The target is a histidine kinase from Nitrospirota, or possibly a single domain of that protein. The site is a mostly helical surface with adjoining loops, where charged side chains lie among leucines and aromatic rings.

Target sequence: MLVKTEPKRLLIVDDEPTILLTLSYMLRSEGVEVMTASRLEPAEEALSRYAFDVVIADIRMSGILGIEGLELLSYIKRNWPATHVIVMTAYGSDEIKKEAYGRGADHYYEKPVDIQQLMAHVRSLGVPVKG

The binder is an antibody Fv, and it starts as: VH: EVQLQESGPSLVKPSQTLSLTCSVTGDSIDAGRRNWIRKFPGNKLEYMGYISFSGSTKYNPSLKSRISITRDTSKNQYYLQLNSVTTEDTATYYCARSEQMHYFAYWGQGTTLTVSS VL: DVLMTQTPLSLPVSLGDQASISCRSSQSIVDSNGDTFLEWYLQKPGQSPKLLIYKVSNRASGVPDRFSGSGSGTDFTLKISRVEAEDLGVYYCFQSLGGSATFGAGTKLELK

Nothing here comes from a binding experiment: every structure and every effect is a prediction. Numbering runs sequentially along each chain rather than following an antibody scheme. Binder residues are marked HC (heavy chain) or LC (light chain), and unmarked residues belong to the target. Each mutant is built on, and compared with, the best design so far, called the parent.

At the start, the heavy chain reaches helical residues including Glu44, Glu45, Tyr75 and Arg78, while the light chain gathers around Arg49 and Tyr50.

## Mutant 1: LC Asn33→Tyr

In CDR-L1, LC Asn33 lies against the target's Tyr50 and forms a hydrogen bond with it. With tyrosine in its place, the modelled interaction gets stronger, and this mutant becomes the parent.

The hydrogen bond is gone, but the ring packs against both Tyr50 and Met35, on a strand of the target. The added nonpolar contact probably outweighs the lost polar one. Elsewhere, HC Asp30 gains a backbone hydrogen bond to Arg78, while HC Ser52 and HC Arg97 lose their hydrogen bonds to Glu44 and Asn79, respectively.

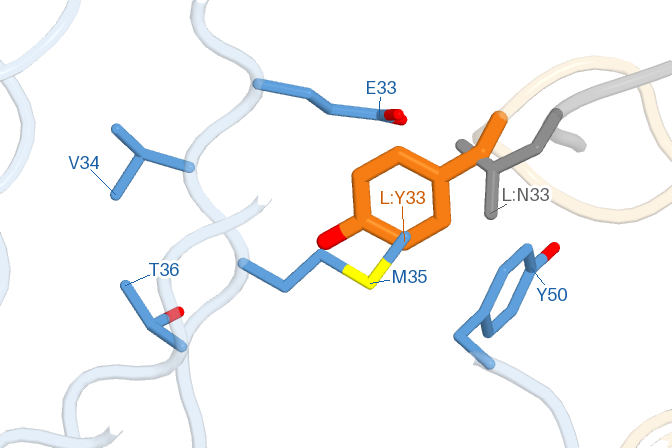
LC Asn33→Tyr near the target's Met35 and Tyr50, with the old side chain in gray, the new one in orange and target residues in blue. Each close-up shows one of several predicted models, with close polar atoms joined by dashes; a bond that most other predictions lack is treated as absent in the text.

## Mutant 2: HC Ser52→His

HC Ser52, in CDR-H2, now only grazes Glu44. Histidine makes the modelled interaction much weaker, so the serine stays.

The mutant has no reliable bound arrangement from which to read contacts. One possibility is that an imidazole ring is too bulky for this spot.

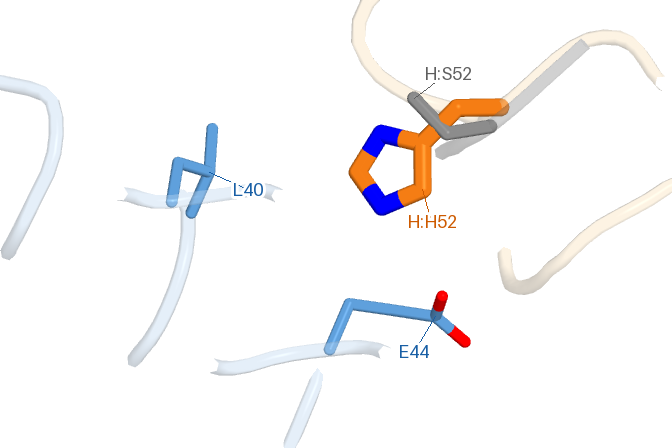
HC Ser52→His, with the target's Leu40 and Glu44.

## Mutant 3: HC Met101→Gly

HC Met101, in CDR-H3, meets Ser48 through a hydrogen bond between the two backbones. Removing its side chain strengthens the modelled interaction, and the glycine is carried forward.

The same bond persists, as it needs no side chain. The contacts do not explain the gain, though glycine may let the loop settle more comfortably against the helix.

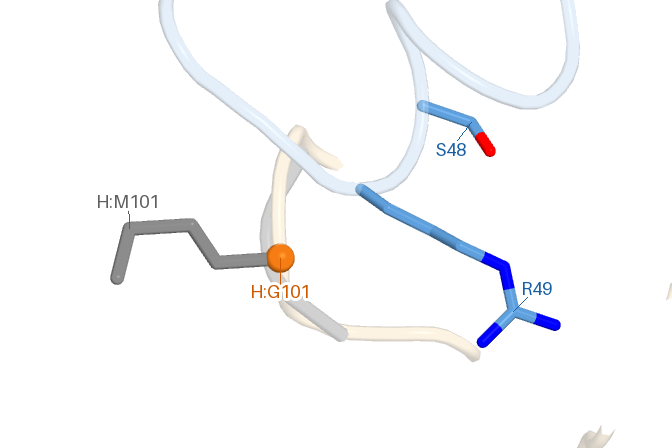
HC Met101→Gly, with the target's Ser48 and Arg49.

## Mutant 4: HC Gly32→His and HC Arg97→Tyr

HC Gly32 in CDR-H1 brushes Tyr75, and HC Arg97 in CDR-H3 has slight contact with Asn79. Changing both gives a weaker modelled interaction, and neither mutation is kept.

HC His32 forms a hydrogen bond with Asn79, while HC Tyr97 finds no lasting partner on the target. Either could be responsible, perhaps by disturbing its loop. A new hydrogen bond alone does not guarantee a better design.

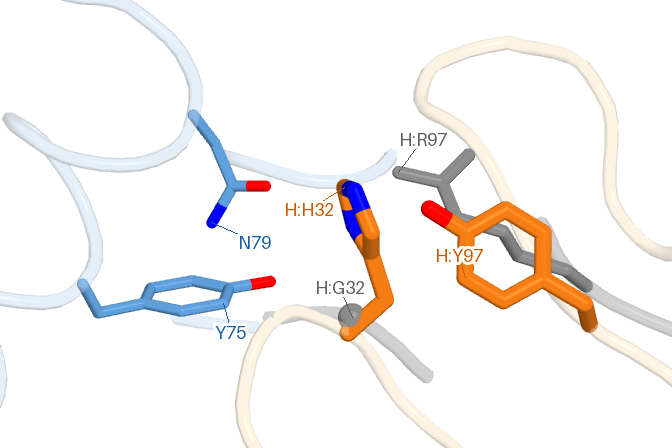
HC Gly32→His and HC Arg97→Tyr, with the target's Tyr75 and Asn79.

## Mutant 5: HC Asp30→Glu

HC Asp30, in CDR-H1, forms a salt bridge with Arg78. Glutamate keeps the charge and adds a methylene. The modelled interaction is essentially unchanged, and the parent stands.

HC Glu30 merely skims Tyr75 and Arg78. Since the salt bridge disappears at no evident cost, it probably contributes little, as is common for ion pairs exposed to water.

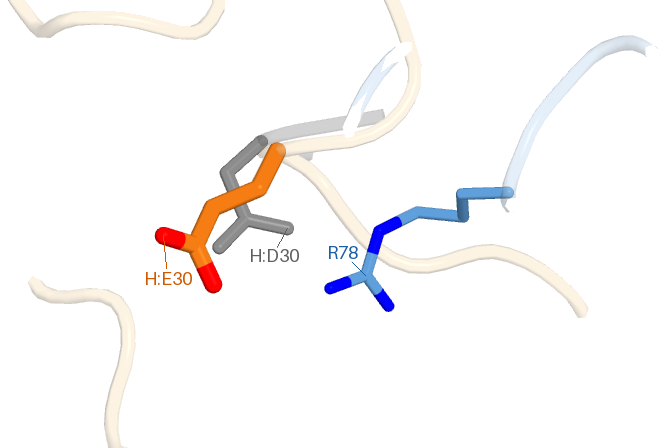
HC Asp30→Glu beside the target's Arg78.

## Mutant 6: HC Ser28→Arg and LC Gly99→Glu

HC Ser28 in CDR-H1 lightly touches Arg78, and LC Gly99 in CDR-L3 sits at the fringe of Glu45 and Arg49. Together the mutations leave the modelled interaction about level, and both are dropped.

HC Arg28 rests against Arg78, bringing two positive charges together, and the HC Asp30 salt bridge is lost. LC Glu99 makes no consistent contact with the target. Extra packing may offset the repulsion, or these peripheral positions may simply matter little.

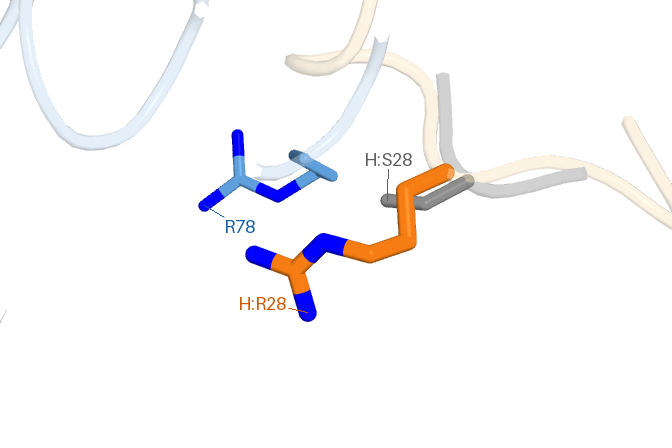
HC Ser28→Arg beside the target's Arg78.

## Mutant 7: HC Glu99→Lys and LC Asp35→Glu

HC Glu99 in CDR-H3 just reaches Ser48. LC Asp35 in CDR-L1 both packs against Tyr50 and forms a hydrogen bond with it. The modelled interaction grows stronger with this pair, and both mutations enter the parent.

HC Lys99 still hardly touches Ser48, and LC Glu35 keeps the packing but not the hydrogen bond. These contacts offer no clear explanation. The charge reversal might suit a site that includes several glutamates, but neither mutation is tested alone, so neither can take the credit.

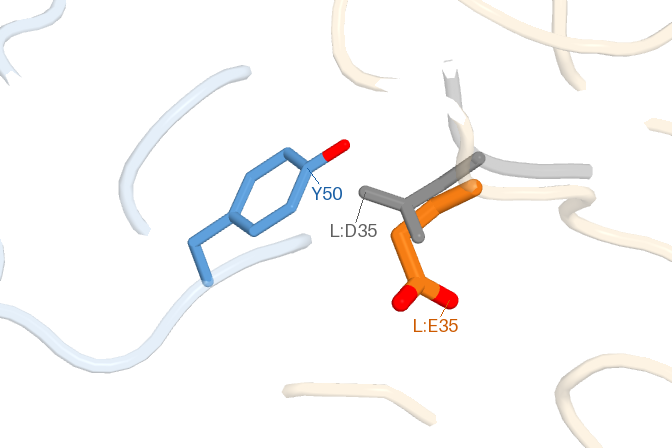
LC Asp35→Glu beside the target's Tyr50.

## Mutant 8: HC Asp27→Tyr

HC Asp27, in CDR-H1, has no regular contact with the target. Tyrosine here weakens the modelled interaction, and the aspartate is retained.

The tyrosine finds no stable contact either, but other residues shift. HC Asp30 gains a backbone hydrogen bond to Asn79, and HC Arg33 gains a hydrogen bond to Ser48 while coming close to the like-charged Arg49. The effect is probably indirect, through the shape or placement of the loop.

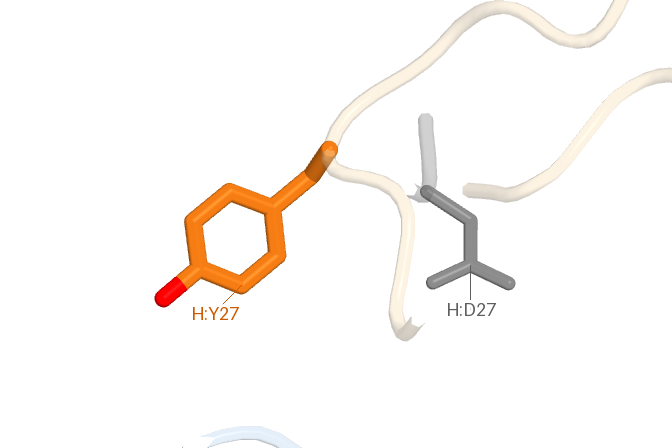
HC Asp27→Tyr, with the old binder laid onto the new pose and no target residue near enough to draw.

## Mutant 9: HC Phe53→Lys

HC Phe53, in CDR-H2, nestles among Leu40, Glu44, Glu71, Leu72 and Tyr75, and also makes a backbone hydrogen bond to Glu44. With lysine, the modelled interaction is far weaker, so the parent keeps its phenylalanine.

No trustworthy binding mode emerges. Although the nearby glutamates might seem to invite a positive charge, the leucines and tyrosine likely call for a broad nonpolar ring, which a flexible, charged chain cannot replace.

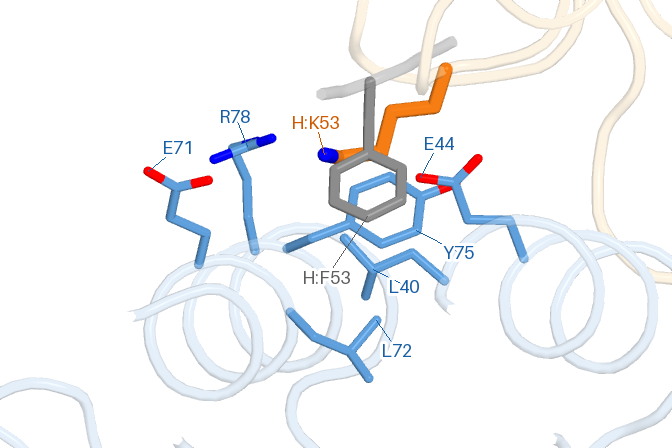
HC Phe53→Lys, with the target's Leu40, Glu44, Glu71, Leu72, Tyr75 and Arg78.

## Mutant 10: HC Arg33→Gly and HC Ser52→Asn

HC Arg33, in CDR-H1, forms a salt bridge with Glu45, while HC Ser52 has only glancing contact with Glu44. The double mutation sharply weakens the modelled interaction and is discarded.

HC Gly33 scarcely reaches Glu44, whereas HC Asn52 packs against it and forms a hydrogen bond. LC Ser96 gains a hydrogen bond to Arg49, and HC Tyr50 loses one to Glu41. Removing the arginine from an acidic patch is a plausible cause. However, histidine alone at HC position 52 also fares badly, so the larger side chain there may share the blame.

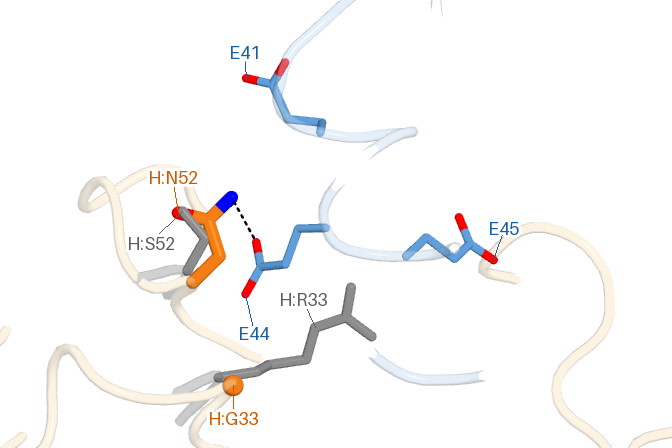
HC Arg33→Gly and HC Ser52→Asn, with the target's Glu41, Glu44 and Glu45.

## Mutant 11: HC Phe53→Val

This mutation puts a small, branched, nonpolar side chain where HC Phe53 spans Leu40, Glu44, Glu71, Leu72 and Tyr75. The modelled interaction gets weaker, and phenylalanine again stays.

Valine packs only against Tyr75. HC Ser52 and HC Ser54 pick up hydrogen bonds to Glu44, while HC Lys58 loses a salt bridge with Glu41. Taken with the larger loss for lysine, this suggests that the pocket needs both nonpolar character and enough bulk to fill it.

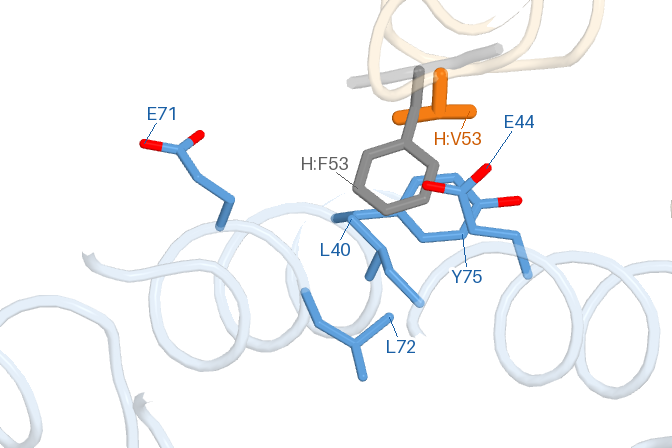
HC Phe53→Val, with the target's Leu40, Glu44, Glu71, Leu72 and Tyr75.

## Mutant 12: HC Asp30→Glu

This mutation returns in the current parent, where HC Asp30 only brushes Tyr75. Once more the modelled interaction holds steady, and the aspartate remains.

HC Glu30 makes a backbone hydrogen bond to Arg78. Similar outcomes in two backgrounds suggest that either acid serves equally well here.

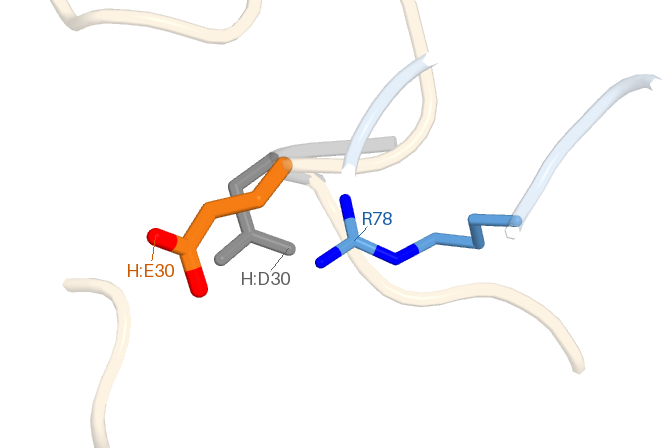
HC Asp30→Glu in the current parent, beside the target's Arg78.

## Mutant 13: HC Ser54→Arg

HC Ser54, in CDR-H2, makes faint contact with Leu40 and Glu71. Arginine brings no appreciable change in the modelled interaction and is not adopted.

The new side chain lies against Leu40 and forms a salt bridge with Glu71. The cost of ordering a long side chain and stripping water from both charges may cancel the benefit.

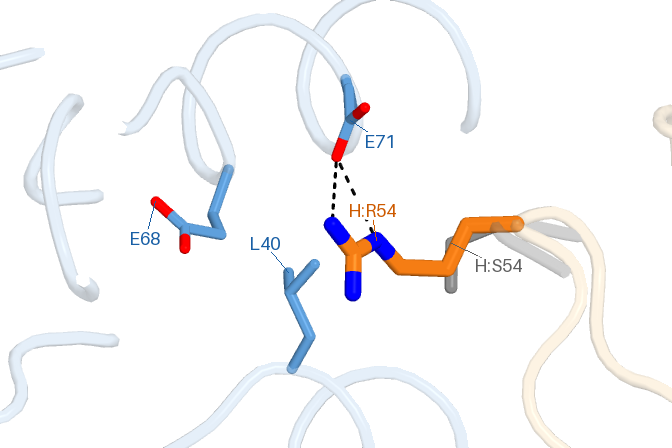
HC Ser54→Arg, with the target's Leu40, Glu68 and Glu71.

## Mutant 14: HC Arg33→Ile and LC Glu35→Arg

In the parent, HC Arg33 pairs with Glu45 and LC Glu35 rests against Tyr50. When both are replaced, the modelled interaction becomes much weaker, and the parent is left as it is.

The complex cannot be placed with confidence. Both mutants lacking HC Arg33 fare very poorly, which points to its salt bridge, but each carries another mutation. Here the charge reversal beside Tyr50 could also be at fault.

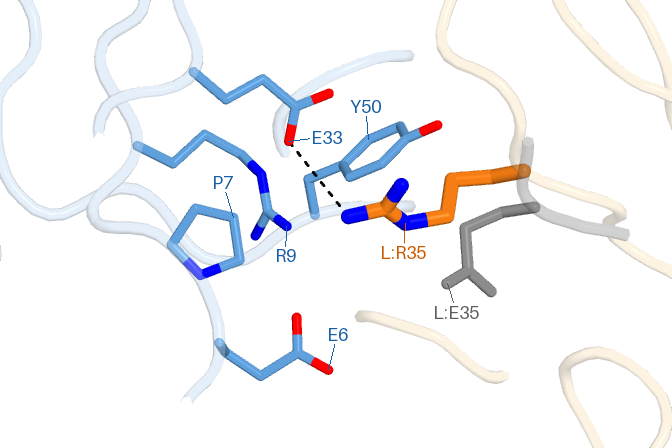
LC Glu35→Arg, with target residues including Arg9, Glu33 and Tyr50.

## The resulting design

The best design is mutant 7, which carries LC Asn33→Tyr, LC Asp35→Glu, HC Glu99→Lys and HC Met101→Gly. Its modelled interaction is much stronger than that of the starting antibody, although the interface is predicted with only moderate confidence.

Its sequence is: VH: EVQLQESGPSLVKPSQTLSLTCSVTGDSIDAGRRNWIRKFPGNKLEYMGYISFSGSTKYNPSLKSRISITRDTSKNQYYLQLNSVTTEDTATYYCARSKQGHYFAYWGQGTTLTVSS VL: DVLMTQTPLSLPVSLGDQASISCRSSQSIVDSYGETFLEWYLQKPGQSPKLLIYKVSNRASGVPDRFSGSGSGTDFTLKISRVEAEDLGVYYCFQSLGGSATFGAGTKLELK

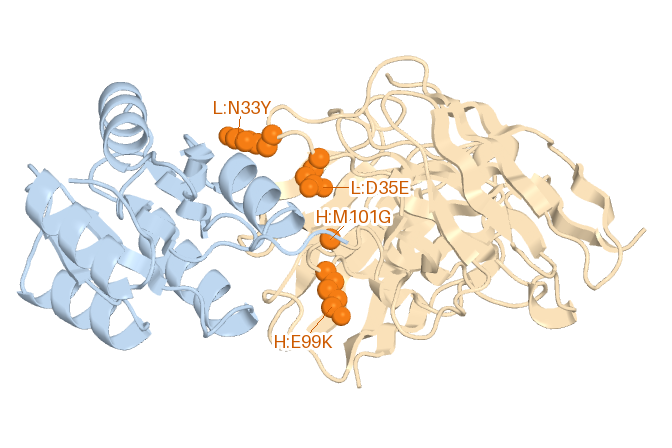
The whole final complex, with the target in pale blue, the binder in pale orange and the side chains that differ from the start as orange spheres.

## What this target wants

The predictions favor a large nonpolar ring at HC position 53, filling the pocket by Leu40, Leu72 and Tyr75. The acidic helix face is met by HC Arg33 at Glu45, and by HC Lys58 and HC Tyr50 at Glu41, though none of these is tested alone. In CDR-H3, glycine is preferred to methionine at HC position 101, where the backbone binds Ser48. Next to it, HC Gln100 forms hydrogen bonds with the backbone of Leu47 and Tyr50 and packs against Ser48, Ala51 and Trp80.

On the light chain, the predictions favor tyrosine at LC position 33, reaching Met35. LC Asp31, LC Glu35 and LC Phe37 surround Tyr50, while LC Phe37 and LC Ser96 engage Arg49. LC Glu35 and HC Lys99 are supported only as a pair.

The predictions argue against a small or charged residue at HC position 53, histidine at HC position 52, tyrosine at HC position 27 and, less certainly, giving up HC Arg33. Salt bridges to Arg78 or Glu71 appear to offer little, so a new contact is worth judging by how the whole modelled complex responds.